User: The target is a Gag-like protein from Agaricales, possibly just one domain of it.

Target sequence: MVVVTSQGAMCTVYLNIADSVSGARAKALIGRGVQFGRYVAYIRAARANPGLPICQRCWKWGHPTQACRAPQTKCPVCAGPHRKEHHRALAGCCKGNTKANPPIPATPEGAACPHPARCINCRKNHAADDRRCNFWRHRFDRDWIKARYDEVSARRNSRSPPSYHPAGRGG

Starting nanobody, numbered sequentially along the chain: EVQLVESGGGLVQAGGSLRLFCAASGFTVSTYSMAWLRQAPGKRREWVALIYDDGEINYADSVKDRFTISRDNAKNTVSLQMNSLKPEDTAIYFCARLGGTRFDLWGQGTQVTVSS

All structures and binding outcomes here are predictions from modeled complexes, not measurements.

What does D54N do in the binder's CDR2?

Advisor: D54N is predicted to be very harmful. D54 forms a salt bridge with the target's R83, and with asparagine the model finds no reliable placement for the nanobody. Asparagine is similar in size but neutral, so the negative charge probably matters. The starting design remains the reference, the best so far.

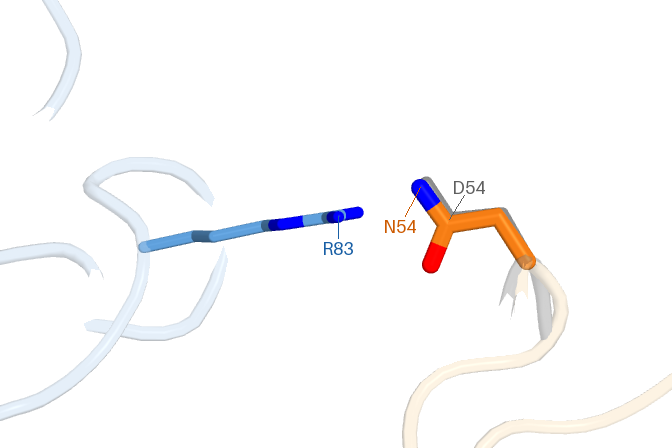
D54N, laid onto the reference pose near target R83, with the old side chain gray, the new one orange and target residues blue. Throughout, dashed lines are the polar contacts of just the one model drawn; the text follows the consensus of the predictions, so the two can differ.

User: And Y52F, in the same loop?

Advisor: Computed binding goes down sharply. Y52 lies against the target's R83 and H86 and hydrogen-bonds to the R83 backbone. Phenylalanine keeps the ring, yet no dependable complex emerges, which suggests that the missing hydroxyl is an important anchor.

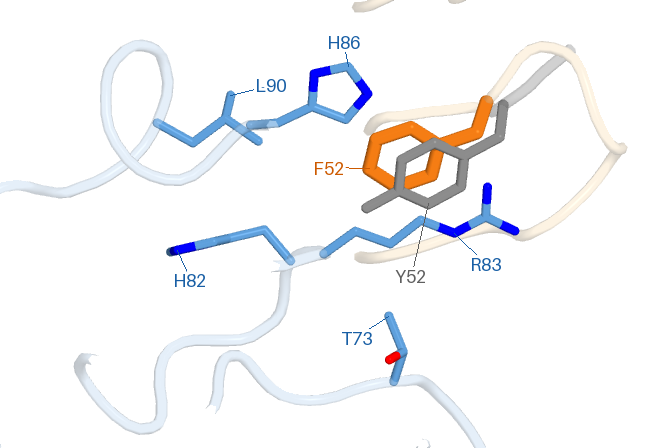
Y52F, overlaid on the reference pose, with target residues including R83 and H86.

User: How does L98S fare in CDR3?

Advisor: It is a far poorer predicted binder. L98 rests against the target's H86, whereas the serine mutant has no trustworthy binding arrangement. A short, polar side chain probably cannot replace leucine's nonpolar surface against the histidine ring.

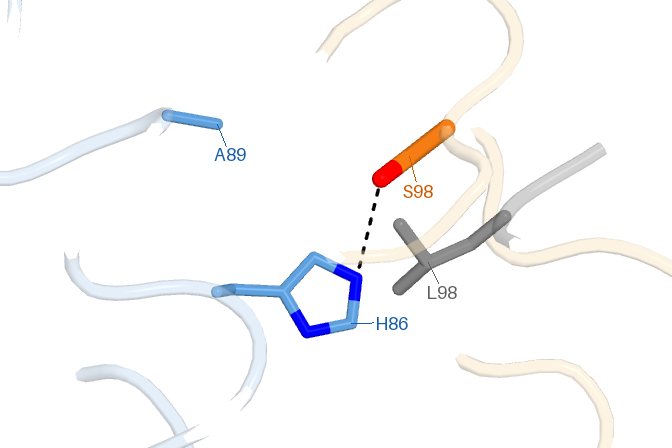
L98S beside target H86 and A89.

User: What about G100K, also in CDR3?

Advisor: G100K is predicted to be helpful and becomes the reference. Position 100 keeps its backbone hydrogen bond to the target's H86, and the binder's G99 gains one to the same residue. Binder T101 trades its packing against target R88 for a backbone hydrogen bond. The lysine side chain makes no steady contact itself, so it may act indirectly, through how this particular residue seats the loop.

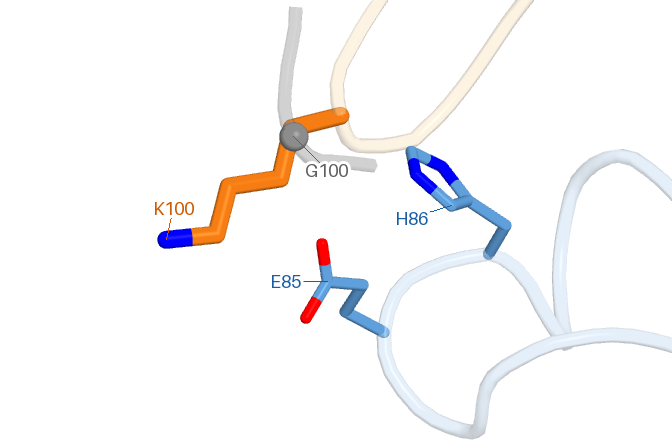
G100K with target E85 and H86.

User: What happens with I57T in CDR2?

Advisor: The calculation favors it, so the reference now carries both G100K and I57T. Isoleucine and threonine alike only graze the target's Q72, but the neighboring binder residue N58 gains a hydrogen bond to that glutamine. The smaller, more polar threonine may let this stretch settle more favorably, although its own contacts do not explain the gain.

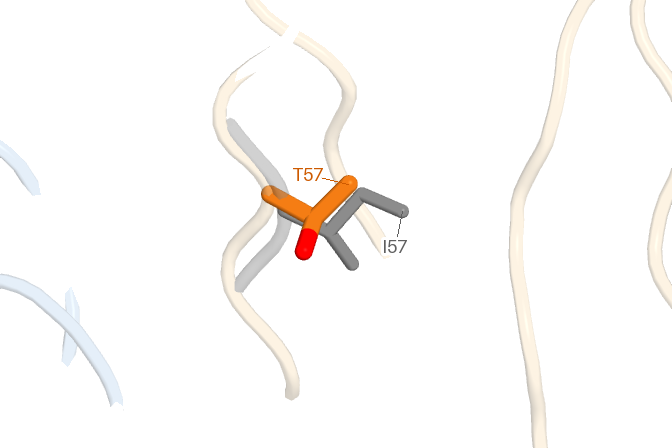
I57T, with no target residue near enough to be drawn.

User: And Y59A, just along the chain?

Advisor: This mutant is less likely to bind, by the model. Alanine preserves the backbone hydrogen bond to the target's Q72, but binder N58 now rests against Q72 without bonding to it. Farther away, framework R44 loses contact with target K95. The tyrosine ring may help by supporting the neighboring binder residues.

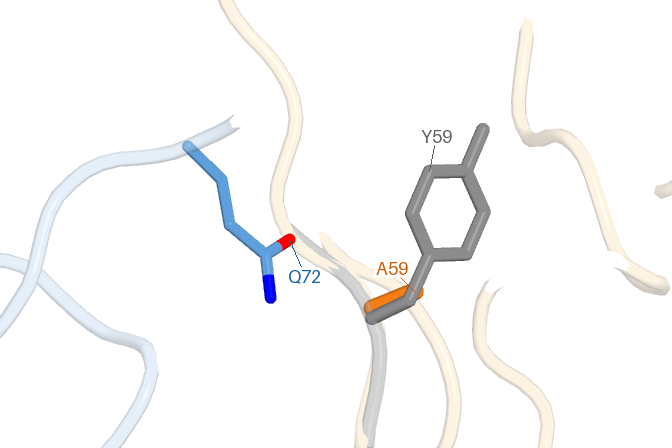
Y59A next to target Q72.

User: What is the effect of L50G in CDR2?

Advisor: It is strongly disfavored by the calculation. L50 sits against the target's L90, while glycine makes no lasting contact. In the framework, W47 loses its hydrogen bond to the L90 backbone, and R44 loses contact with target K95. Removing the side chain probably leaves a gap in the hydrophobic cluster around L90.

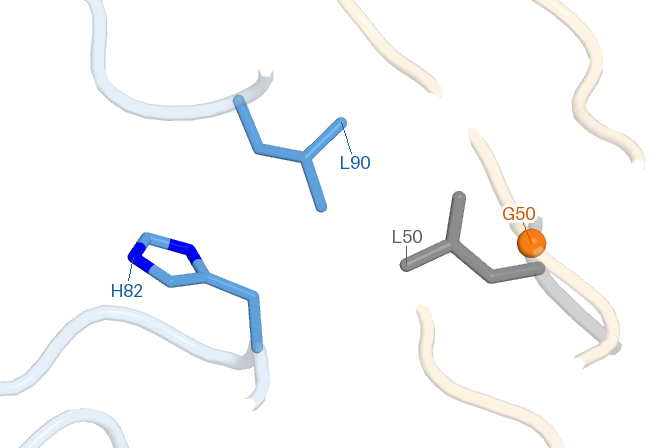
L50G with target H82 and L90.

User: Back in CDR3, what does T101N do?

Advisor: Computed binding drops steeply. T101 hydrogen-bonds to the target's E109 and, through its backbone, to R88. Asparagine only brushes these residues and nearby A89 and G110. The binder's backbone bonds from K100 to target H86 and from R45 to target K95 also disappear. The bulkier amide may fit poorly and displace the loop.

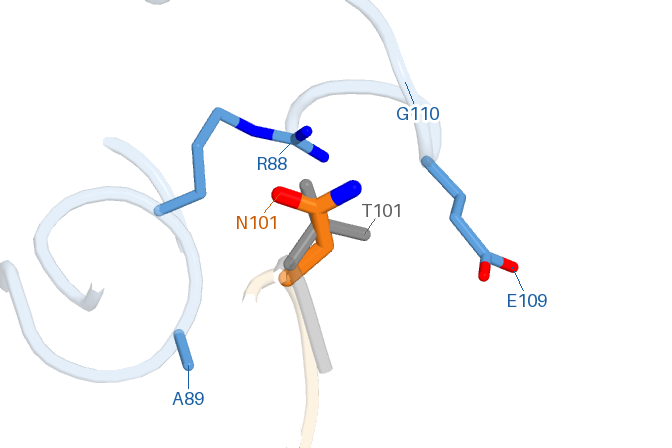
T101N among target R88, A89, E109 and G110.

User: And T101S?

Advisor: T101S is predicted to be harmless, with no clear gain, so the reference keeps threonine. Serine retains the backbone bond to target R88 and leans against E109 instead of bonding to it. That suggests a compact side chain and a well-placed backbone matter more than the E109 hydrogen bond.

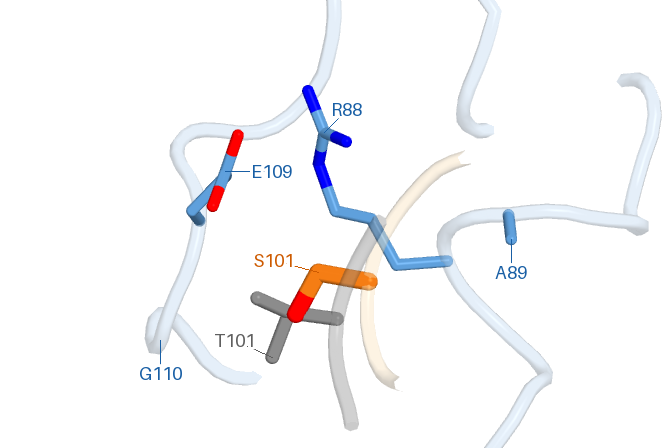
T101S with target R88, A89, E109 and G110.

User: How does D54K compare with the reference?

Advisor: It is much less likely to bind, by the model. The salt bridge with target R83 is lost, and the nanobody has no convincing docked position. Lysine would put a positive charge beside an arginine, so repulsion may add to the cost of removing the acid.

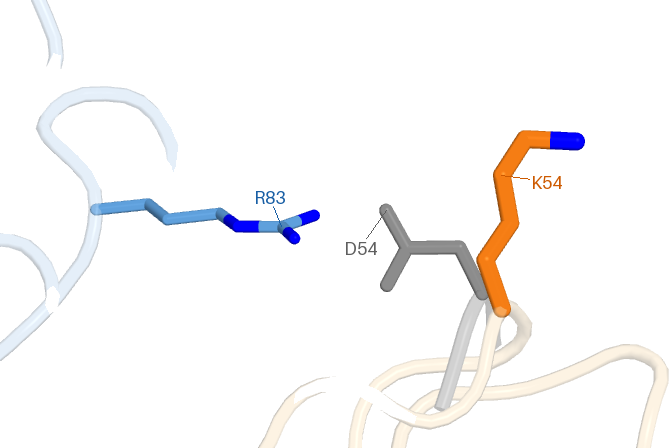
D54K, superimposed on the reference pose, beside target R83.

User: What about Y52L?

Advisor: The calculation heavily disfavors it. Leucine has neither the ring that lies against target R83 and H86 nor the hydroxyl for the R83 backbone, and the modeled complex becomes uncertain. Together with Y52F, this implies that hydrophobic bulk alone is insufficient here.

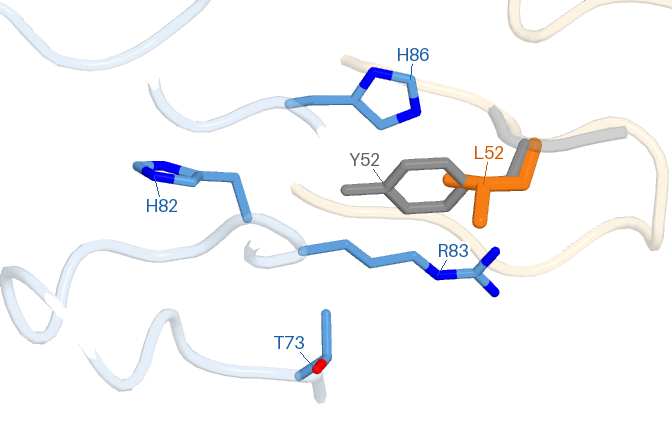
Y52L, laid onto the reference pose, with target T73, H82, R83 and H86.

User: And D54W?

Advisor: D54W is a much poorer predicted binder. Tryptophan can stack against arginine in other settings, but here the salt bridge with target R83 gives way to no reliable complex. Asparagine, lysine and tryptophan all remove the negative charge, making that the simplest shared explanation.

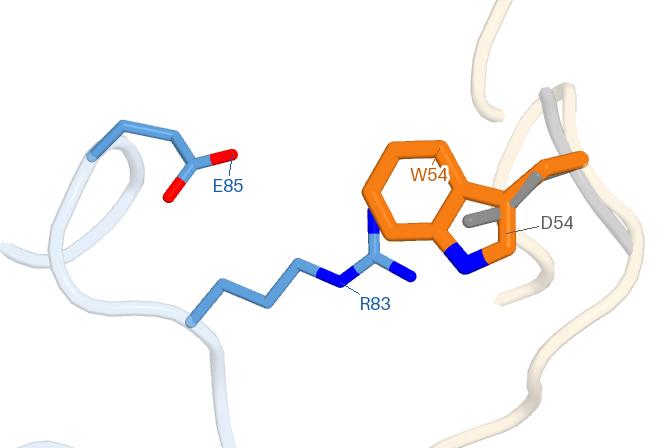
D54W, overlaid on the reference pose, near target R83 and E85.

User: What does L98I change?

Advisor: Computed binding goes down. In the current reference, L98 touches both H86 and L90 of the target, while isoleucine keeps only H86. Binder S33 gains packing and a hydrogen bond with H86, but the bonds from binder R45 to target K95 and binder N58 to target Q72 are lost. Isoleucine branches closer to the backbone, so shape seems to matter as well as hydrophobicity.

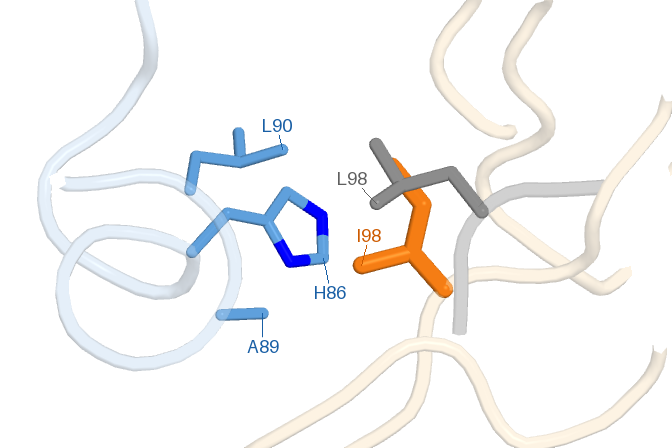
L98I with target H86, A89 and L90.

User: How about R102Y in CDR3?

Advisor: It is predicted to be highly harmful. R102 lies along the target's E109 and forms a salt bridge with it. Tyrosine keeps the packing but cannot pair charges, and binder T101 slips from a backbone bond with target R88 to simple contact. The salt bridge probably helps hold this end of the loop.

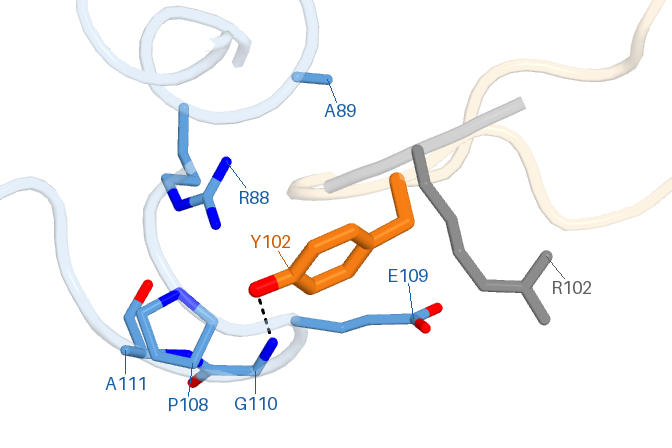
R102Y with target residues including R88, E109 and G110.

User: What happens with K100L?

Advisor: By the model, binding becomes far less likely. K100 bonds through its backbone to target H86, and with leucine the nanobody cannot be placed with confidence. Replacing glycine is evidently not enough to explain the computed benefit of lysine. Its charge may suit the nearby target E85, but no salt bridge is seen, so the contacts leave the reason open.

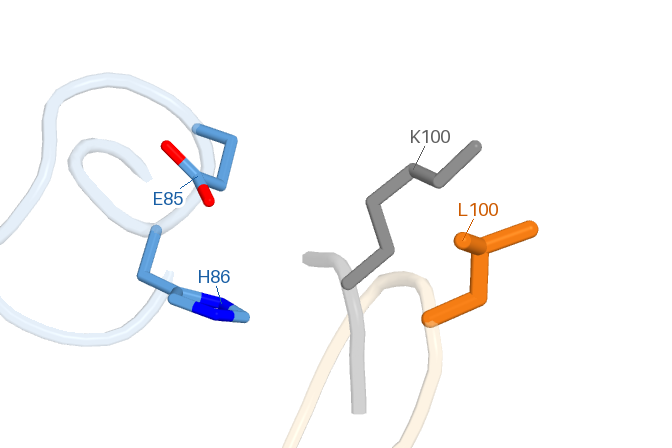
K100L, superimposed on the reference pose, near target E85 and H86.

User: And T101L?

Advisor: T101L is disfavored by the calculation. Leucine rests against target R88 but gives up threonine's hydrogen bonds to R88 and E109. As with asparagine, the backbone bonds from binder K100 and R45 vanish. Both polar and nonpolar larger residues thus appear to unsettle the loop, though the contacts do not show why leucine costs less.

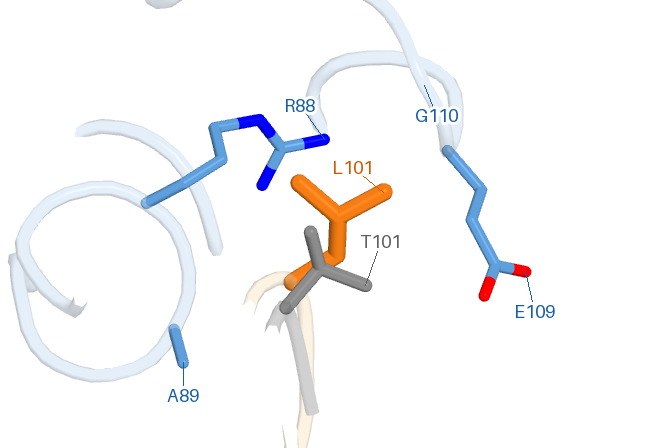
T101L beside target R88, A89, E109 and G110.

User: Which design is best overall?

Advisor: The nanobody carrying I57T and G100K is best. It is a far better predicted binder than the starting design, and its interface is modeled with confidence.

Final sequence: EVQLVESGGGLVQAGGSLRLFCAASGFTVSTYSMAWLRQAPGKRREWVALIYDDGETNYADSVKDRFTISRDNAKNTVSLQMNSLKPEDTAIYFCARLGKTRFDLWGQGTQVTVSS

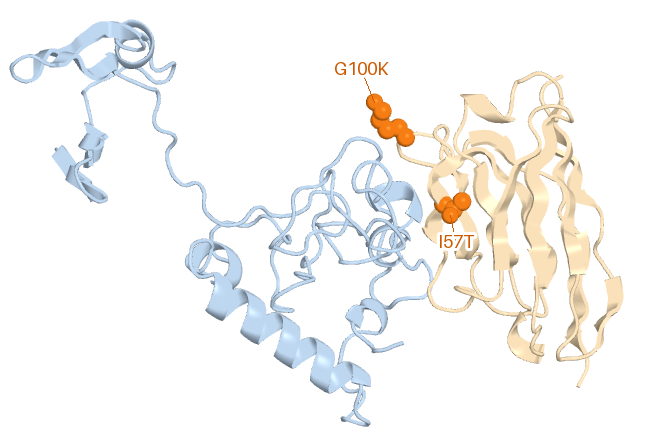
The final complex, with the target pale blue, the binder pale orange and the side chains at mutated positions 57 and 100 as orange spheres.

User: What does this target want from a binder?

Advisor: The predictions favor matched charges: the binder's acidic D54 against target R83, and its basic R102 against target E109. Binder E56 also pairs with target R57 and R83, though no mutant tests it. Position 52 favors tyrosine, with a ring for target R83 and H86 and a hydroxyl for the R83 backbone.

Around target L90, the model favors hydrophobic packing from binder L50 and L98, accompanied by the untested W47 and F103. The CDR3 backbone bonds to target H86 and R88, and the loop does best with lysine at 100 and a small threonine or serine at 101. Near target Q72, threonine at 57 and tyrosine at 59 are preferred, probably for supporting binder N58.

The predictions argue against removing the charge at binder positions 54 or 102, dropping the hydroxyl at 52, shrinking 50 or 59, shrinking or reshaping L98, placing leucine at 100, or enlarging 101.